The starting design is a 94-residue helical minibinder, set against the bacterial histidine biosynthesis bifunctional protein HisIE, or possibly a single domain of it. Nothing here has been made or assayed: the structures and the effects on binding are all computed.

Target sequence: MTNYKIDFSKGLVPAILQDNQTKQVLMLGYMNQEAFDKTIEDGVVCFYSRSKQRLWTKGETSGHTQRVKDIHVDCDNDTILIDVIPNGPTCHTGSPKLF

Starting binder sequence: SKEEAKEELMKLFREFLKALRELYKKGDYSEEEAEKIHNKYEQKFLELMLKYGVLANEELEEFFDDVLDGFNSGGDIEKYEEQFEQILDNIFNN

Predicted complex (target, then binder):
């Protein structure tokens, strides 16, 4: 089932990015419905920029996008957890700091 | 402590700006060179923030893109130190 129930009716919803391999929490951002829909459509994380009040795709300038591996929504439908694969090096070091 | 974390992050950001200034002085640099510096320091920032248990947010990550865009457009990068400090204050003070 790929349908997500997320309650955007009260405003922006926090979205937490977690490295899929290391399970390390990488960052916290915010999404509206449009940012979430774009994330699903593109397969890379898109946030709503609170400071610029527009959509912002992480890494659109640098090329270091955050590829969506899996998405989880909490039971209250008001927080999103995204397992990501950061666009980074191909070498395997065993370090929890991979990007 | 928050004060130690902020101090180290500000020092690292000044090093980042210094690296960008050196590219400006060269005058013949590519966007790929600027991107490499940006990516190197972004990684260093993430590592330092994790050391202090501080979580980056979309404002901080977008800010690093803004610095890179401003640099690539030939803009004034000296203003970014104050902006970075404000972002850190927001993160540390919630």
């Amino acid at each position: 089932m790929t349908n997500y129930k997320i309650d955007f009716s009260k405003g922006l919803v926090p979205a937490i990015l977690q490295d899929n391999q290391t399970k390390q929490v990488l960052m916290l951002g915010y999404m509206n419905q449009e940012a979430f829909d774009k994330t699903i459509e593109d397969g890379v994380v898109c946030f709503y920029s609170r400071s610029k009040q527009r959509l912002w795709t992480k890494g659109e300038t640098s090329g270091h996008t955050q590829r969506v591996k899996d998405i989880h929504v909490d039971c209250d439908n008001d927080t999103i957890l995204i397992d990501v694969i950061p666009n980074g090096p191909t070498c395997h070091t065993g370090s929890p700091k991979l990007f | 402590s928050k004060e130690e974390a902020k101090e180290e992050l500000m020092k690292l950001f000044r090093e980042f700006l210094k690296a960008l200034r050196e590219l400006y002085k060269k005058g013949d640099y590519s966007e790929e060179e600027a991107e490499k510096i940006h990516n190197k320091y972004e990684q260093k920032f993430l590592e330092l923030m994790l050391k202090y248990g501080v979580l980056a947010n979309e404002e901080l990550e977008e800010f690093f893109d803004d610095v890179l865009d401003g640099f690539n457009s030939g803009g004034d990068i000296e203003k970014y130190e104050e902006q970075f400090e404000q972002i850190l204050d927001n993160i540390f003070n919630n």

The binder meets the target with its second and third helices and the loop between them. From that loop, Leu55 rests on the target's Val25, Met27 and Leu28, while Ala56 pairs its backbone with that of Leu28, a strand residue. The third helix brings an acidic face, running from Glu58 to Asp66, to the target's Trp56 and nearby serines and basic residues. The second helix touches the target's Gln24, Lys58 and His64.

Each trial mutates the template, the best binder so far, and is compared with it. Positions in mutation names always belong to the binder.

## Trial 1: position 62

With p.Glu62Asp, predicted affinity falls. In the template, this third-helix glutamate hydrogen bonds to the target's Ser49 and Ser51 and lies against its Lys52 and Trp56. The variant has no reliable modelled pose. Aspartate keeps the charge but is one methylene shorter, which suggests that reaching the serines matters.

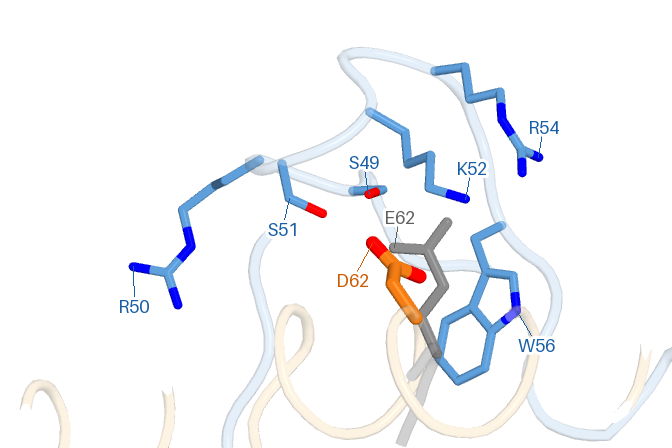
Close-up of p.Glu62Asp laid onto the template's pose near the target's Ser49, Ser51, Lys52 and Trp56, with the old side chain gray, the new one orange and target residues blue. The close-ups each come from a single predicted structure, whose polar contacts are dashed; the description keeps to bonds found in a majority of the models.

## Trial 2: positions 61 and 65

Predicted affinity falls when p.Glu61Asp/p.Asp65Glu exchanges the lengths of two third-helix acids. Glu61 lies across the target's Met27 and Trp56 and forms a salt bridge with its Lys58; Asp65 touches the target's Thr61. Net charge is unchanged, yet the variant cannot be placed with confidence, so geometry is the likely problem, at either position or both.

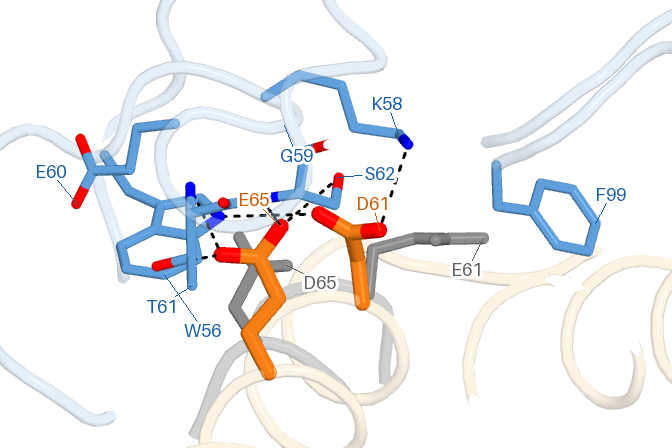
The p.Glu61Asp/p.Asp65Glu mutations beside the target's Trp56, Lys58 and Thr61.

## Trial 3: positions 47, 56 and 65

For p.Glu47Trp/p.Ala56Pro/p.Asp65Leu, predicted affinity falls, and the binding mode becomes uncertain. Glu47, on the second helix, has no lasting contact to lose, while Asp65 touches the target's Thr61. Proline lacks an amide hydrogen and restricts the backbone, so it could disturb the pairing of Ala56 with the target's Leu28, although the trial does not isolate it.

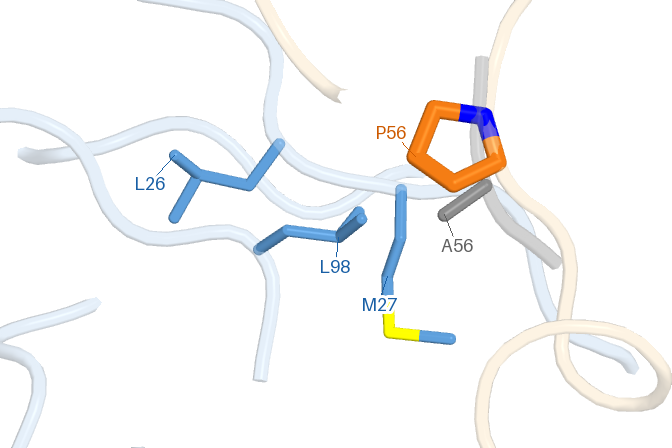
The p.Ala56Pro site with the target's Leu26, Met27 and Leu98.

## Trial 4: position 47

On its own, p.Glu47Asn leaves predicted affinity essentially unchanged. Neither side chain holds a steady contact with the target, so the charge here appears dispensable. The template keeps its glutamate.

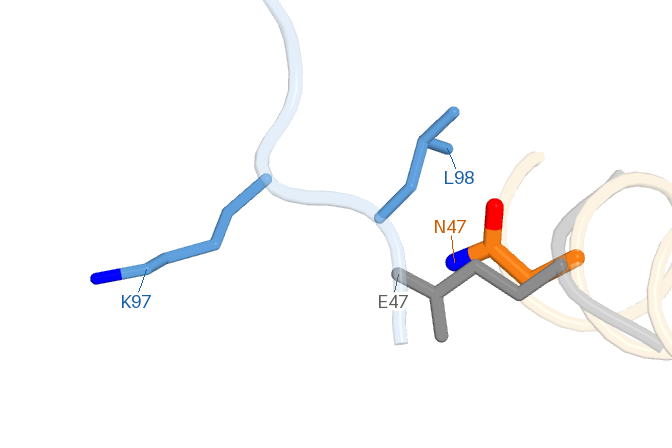
A view of p.Glu47Asn with the target's Lys97 and Leu98.

## Trial 5: positions 56 and 62

The pair p.Ala56Val/p.Glu62Gly makes predicted affinity fall, and no dependable pose emerges. Glycine removes the side chain that bonds to the target's Ser49 and Ser51, and it also tends to destabilize helices. Valine adds a branch beside the backbone link to the target's Leu28. Either mutation could be responsible.

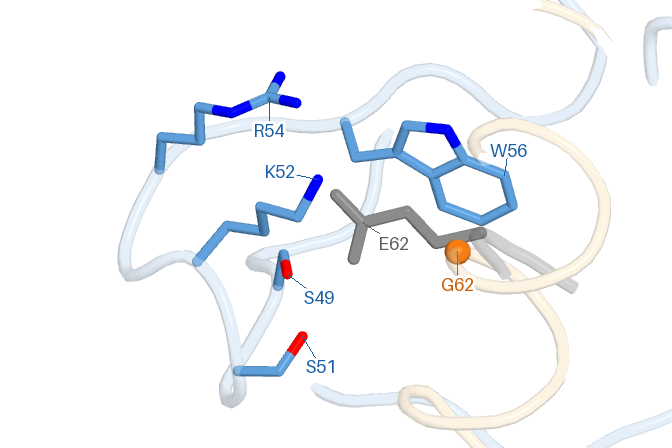
The p.Glu62Gly site, overlaid on the template's pose, near the target's Ser49, Ser51 and Trp56.

## Trial 6: positions 50 and 65

Predicted affinity falls with p.Leu50Asn/p.Asp65Ile. In the template, Leu50 of the second helix leans on the target's Gln24, and Asp65 on its Thr61. A branched hydrocarbon may suit that polar loop less well than aspartate, but without a trustworthy pose the effects of the two mutations cannot be separated.

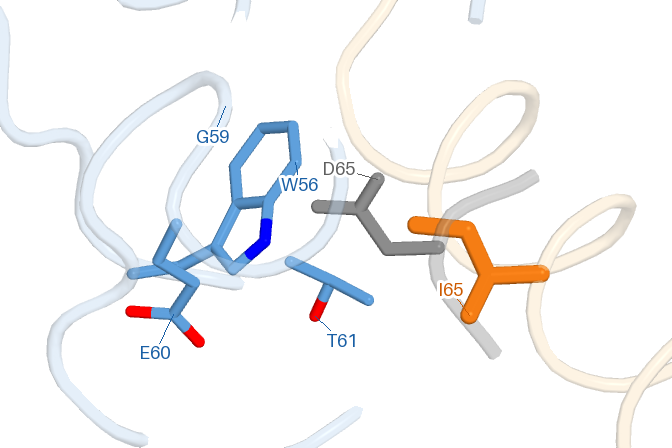
The p.Asp65Ile site with the target's Trp56, Gly59, Glu60 and Thr61.

## Trial 7: positions 42 and 62

Under p.Glu42Val/p.Glu62Asp, predicted affinity falls and the binder's placement is unresolved. Valine cannot reproduce the salt bridge from Glu42, on the second helix, to the target's Lys58. However, shortening Glu62 is already unfavorable alone, so little can be concluded about position 42.

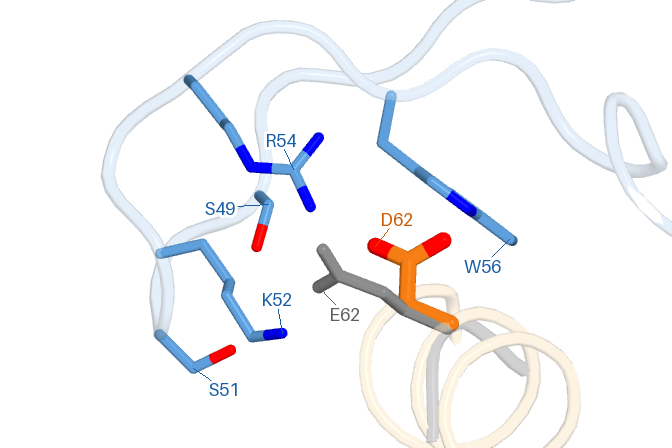
The p.Glu62Asp site, superposed on the template's pose, beside the target's Ser49, Ser51 and Lys52.

## Trial 8: position 50

Predicted affinity holds about level with p.Leu50Phe. Leucine touches the target's Gln24, whereas the aromatic ring settles against its Leu98. One contact seems simply to be traded for another, and the template stays as it is.

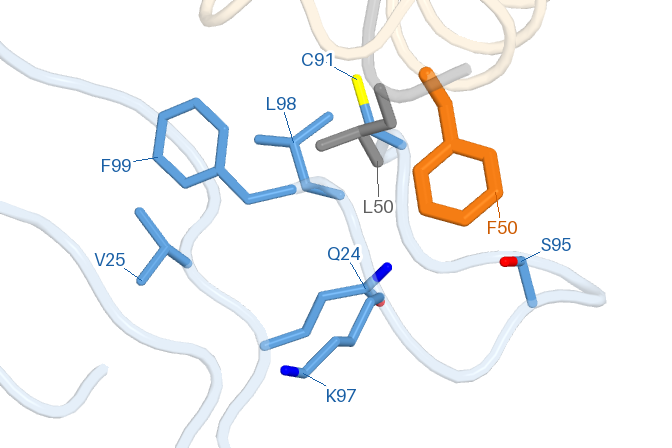
A view of p.Leu50Phe among the target's Gln24, Val25, Leu98 and Phe99.

## Trial 9: position 58

After p.Glu58Ile, predicted affinity falls. Glu58, at the start of the third helix, pairs its backbone with the target's Leu28 and nestles against its Gly29, Phe47 and Trp56. It also engages the target's Arg50 through a salt bridge and a hydrogen bond to the main chain. The variant yields no credible pose. Despite the aromatic neighbors, the site appears to need an unbranched side chain with a polar tip.

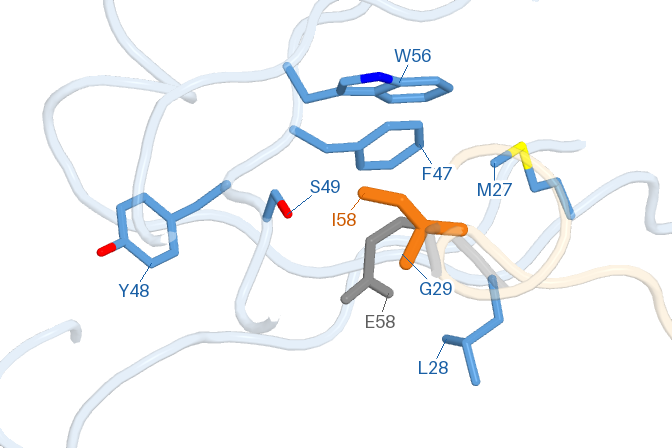
The p.Glu58Ile site with the target's Leu28, Gly29, Phe47 and Trp56.

## Trial 10: position 46

With p.Leu46Ile, predicted affinity rises. Leucine at this second-helix position has no persistent partner, but isoleucine packs against Leu26 in a target strand. The two are isomers, so the gain probably comes from a shape that better meets this nonpolar patch. The variant becomes the template.

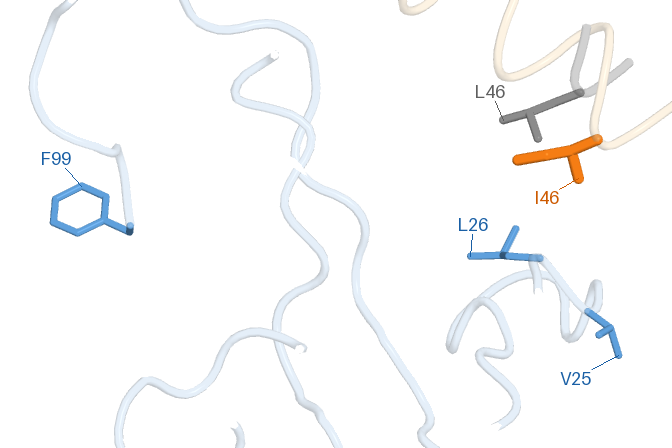
A view of p.Leu46Ile beside the target's Val25, Leu26 and Phe99.

## Trial 11: positions 56, 66 and 69

Predicted affinity falls sharply for p.Ala56Lys/p.Asp66Ile/p.Asp69Asn, which has no well-defined pose. Lysine brings bulk and charge to the backbone link with the target's Leu28. Isoleucine forfeits the salt bridge from Asp66 to the target's Lys52, while Asp69 only grazes its Thr61. All three mutations make the binder more positive, which may suit a site bearing lysines poorly.

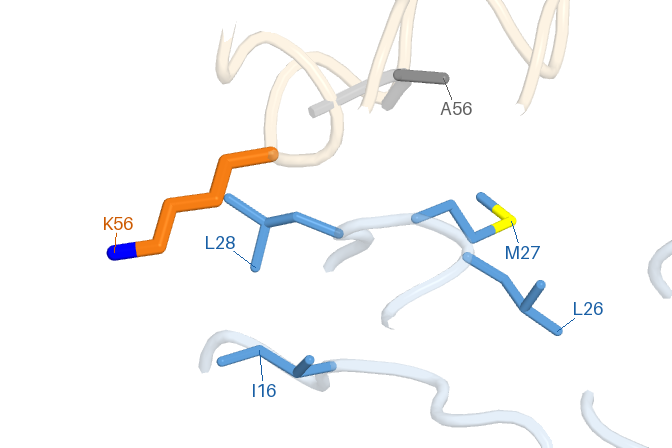
The p.Ala56Lys site, laid onto the template's pose, near the target's Leu26, Met27 and Leu28.

## Trial 12: positions 42, 57 and 66

The combination p.Glu42Gln/p.Asn57Trp/p.Asp66Glu brings a steep fall in predicted affinity. In this template, Glu42 forms a salt bridge with the target's Lys58 and a hydrogen bond with its His64, and Asp66 pairs with its Lys52. Asn57, in the loop, merely brushes the target's Met27, Leu28 and Arg50. Lost charge, a crowding tryptophan or an overlong acid could each contribute; the pose is too uncertain to say.

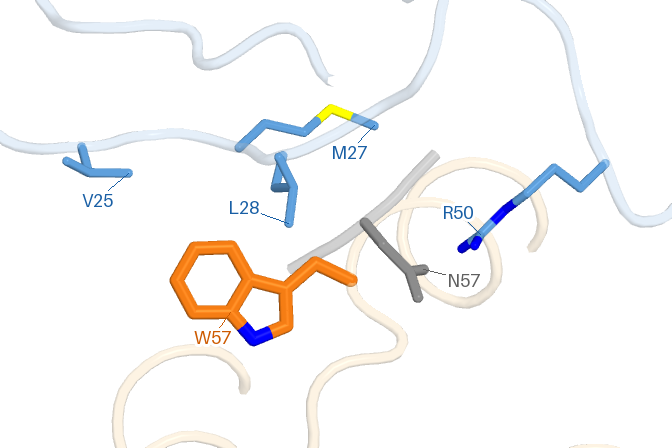
The p.Asn57Trp site with the target's Val25, Met27, Leu28 and Arg50.

## Trial 13: positions 36, 47 and 58

Predicted affinity rises with p.Lys36Ala/p.Glu47Asn/p.Glu58Gln. Gln58 keeps the backbone pairing with the target's Leu28 and the packing on its Gly29, Phe47 and Trp56. It gives up the links to the target's Arg50 and instead hydrogen bonds to the main chain of the target's Tyr30 and Tyr48. An amide can donate as well as accept hydrogen bonds, and it is cheaper to bury than a carboxylate.

On the second helix, Asn47 turns a glancing contact with the target's Gln24 into a hydrogen bond, and Ala36 loses only a faint touch on its Pro89. Elsewhere, the binder's His38, Asp65 and Leu68 gain contacts with the target's Ser62, Trp56 and Thr61, respectively, while Glu62 loses a salt bridge that the template makes with the target's Lys52. Gln58 is a plausible source of the gain, particularly as p.Glu47Asn alone was neutral earlier, but it is not isolated. All three mutations are carried forward.

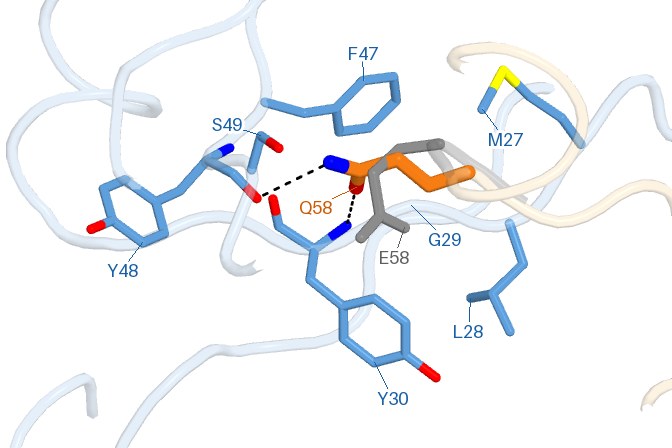
The p.Glu58Gln site among the target's Leu28, Gly29, Tyr30, Phe47 and Tyr48.

## Trial 14: positions 50 and 55

For p.Leu50Asn/p.Leu55Ile, predicted affinity rises. Asn50 replaces packing on the target's Gln24 with a hydrogen bond to the backbone of its Val25. Ile55 covers the same target residues as leucine, Val25, Met27 and Leu28, and the binder's Ile46 now also reaches Gln24. The credit cannot be divided, but Asn50 is evidently acceptable here, which casts suspicion on p.Asp65Ile in trial 6. Both mutations enter the template.

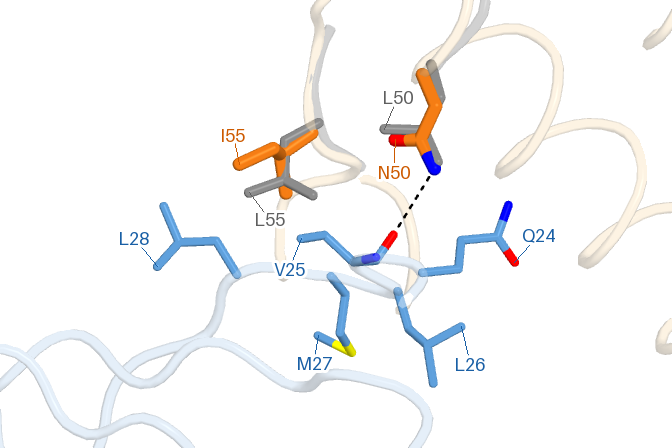
The p.Leu50Asn/p.Leu55Ile mutations along the target's Gln24 to Leu28.

## Trial 15: positions 32, 46 and 61

With p.Glu32Asp/p.Ile46Leu/p.Glu61Leu, predicted affinity falls. Position 32 has no steady contact before or after. Leu46 only skims the target's Leu26, where isoleucine packs on both it and Gln24, consistent with trial 10. Leu61 still lies against the target's Met27 and Lys58 but cannot form the salt bridge.

The binder's Asn50 gains contacts with the target's Gln24, but Glu35 and His38 leave the target's Ser62, and Glu42 loses its bond to the target's His64. Looser packing and lost charge pairing probably both contribute.

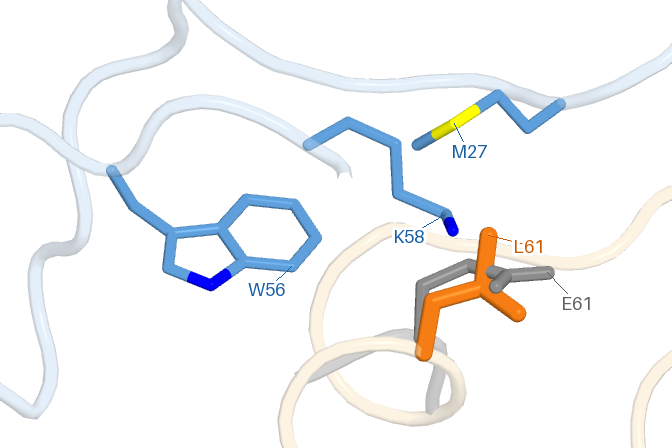
The p.Glu61Leu site with the target's Met27, Trp56 and Lys58.

## Trial 16: position 61

Taken alone, p.Glu61Asp makes predicted affinity fall a long way, leaving no convincing pose. Glutamate lies along the target's Met27 while pairing with its Lys58, and aspartate is presumably too short to do both. This mutation could also account for trial 2.

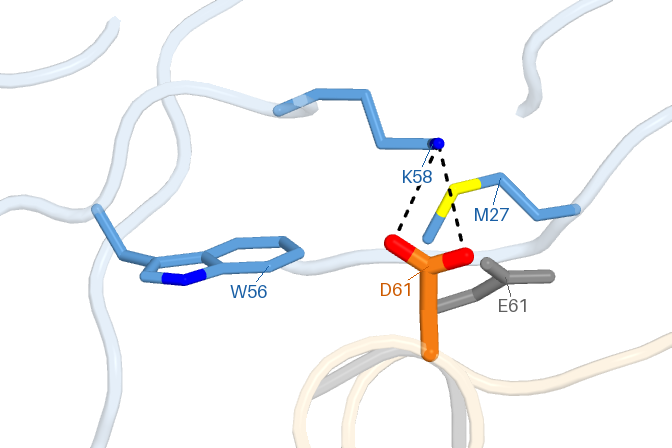
A view of p.Glu61Asp near the target's Met27, Trp56 and Lys58.

## Trial 17: positions 64 and 89

Predicted affinity rises with p.Phe64Leu/p.Asp89Glu. Neither position, on the third and fourth helices respectively, has a steady target contact before or after, so the interface offers no explanation. An effect within the binder is possible, since glutamate favors helices more than aspartate does. Both mutations are kept.

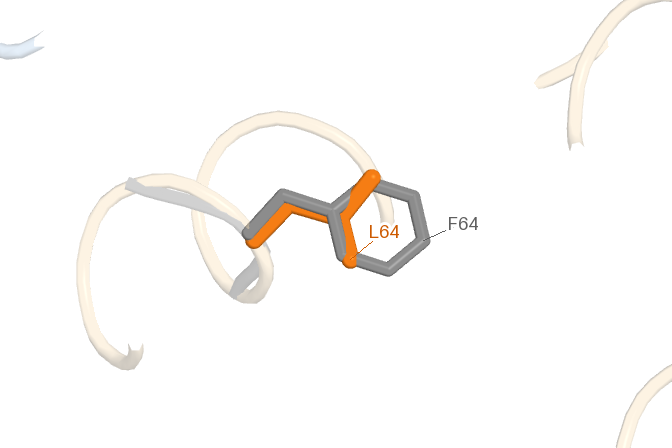
The p.Phe64Leu site, with no target residue close enough to be drawn.

## Trial 18: positions 62 and 65

The pair p.Glu62Trp/p.Asp65Tyr produces a large fall in predicted affinity, and the binder cannot be positioned reliably. Large rings replace the acid that bonds to the target's Ser49 and Ser51 and the one that touches its Thr61. Lost hydrogen bonds and crowding are both likely causes.

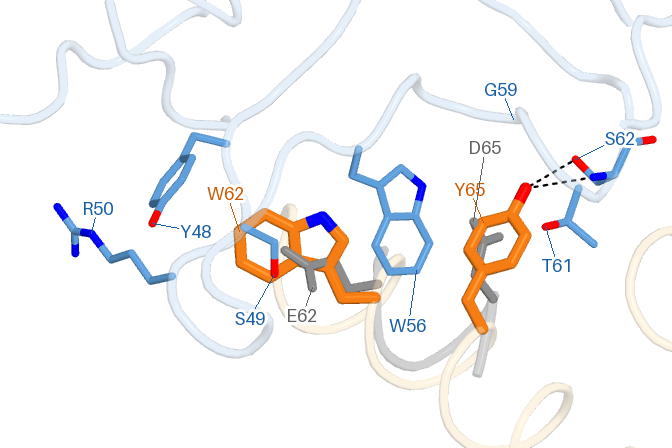
The p.Glu62Trp/p.Asp65Tyr mutations near the target's Ser49, Trp56 and Thr61.

## What the target asks of a binder

The best design is the template from trial 17, which differs from the start by p.Lys36Ala/p.Leu46Ile/p.Glu47Asn/p.Leu50Asn/p.Leu55Ile/p.Glu58Gln/p.Phe64Leu/p.Asp89Glu. Its predicted affinity is far higher than the starting design's, and its interface is modelled with confidence.

Final binder sequence: SKEEAKEELMKLFREFLKALRELYKKGDYSEEEAEAIHNKYEQKFINLMNKYGVIANQELEEFLDDVLDGFNSGGDIEKYEEQFEQILENIFNN

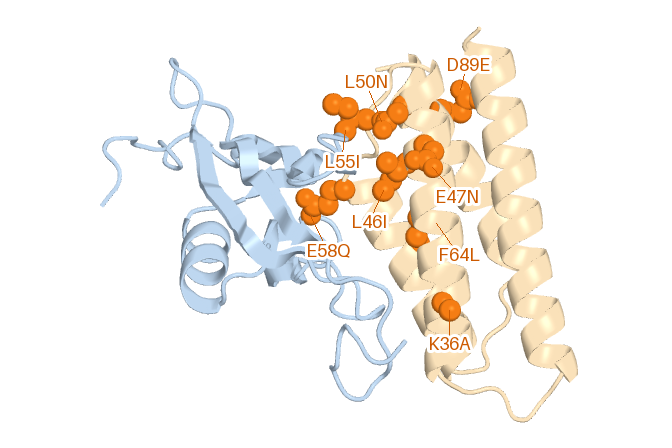
The whole final complex, with the target pale blue, the binder pale orange and the side chains that differ from the start as orange spheres.

The predictions favor a binder that pairs its backbone with the target's Leu28 through positions 56 and 58. Alanine is the safest choice at 56, where every replacement came in a less favorable combination. Position 58 suits a long polar side chain, with glutamine in the best design. Nonpolar packing comes from Ile46 on the target's Leu26 and from Ile55 on its Val25, Met27 and Leu28. Nearby, the binder's Gln43, Asn47 and Asn50 hydrogen bond to the target's Gln24 in the final model.

Around this center, the predictions favor acids of the proper length: Glu61 for the target's Met27 and Lys58, and Glu62 for its Ser49 and Ser51. Glu42, Asp65 and Asp66, facing the target's Lys58, Thr61 and Lys52 respectively, are worth keeping, though they were changed only in combinations. The predictions argue against shortening Glu61 or Glu62 and against isoleucine at 58, and, less directly, against crowding the loop or giving the acidic face hydrophobic or aromatic side chains.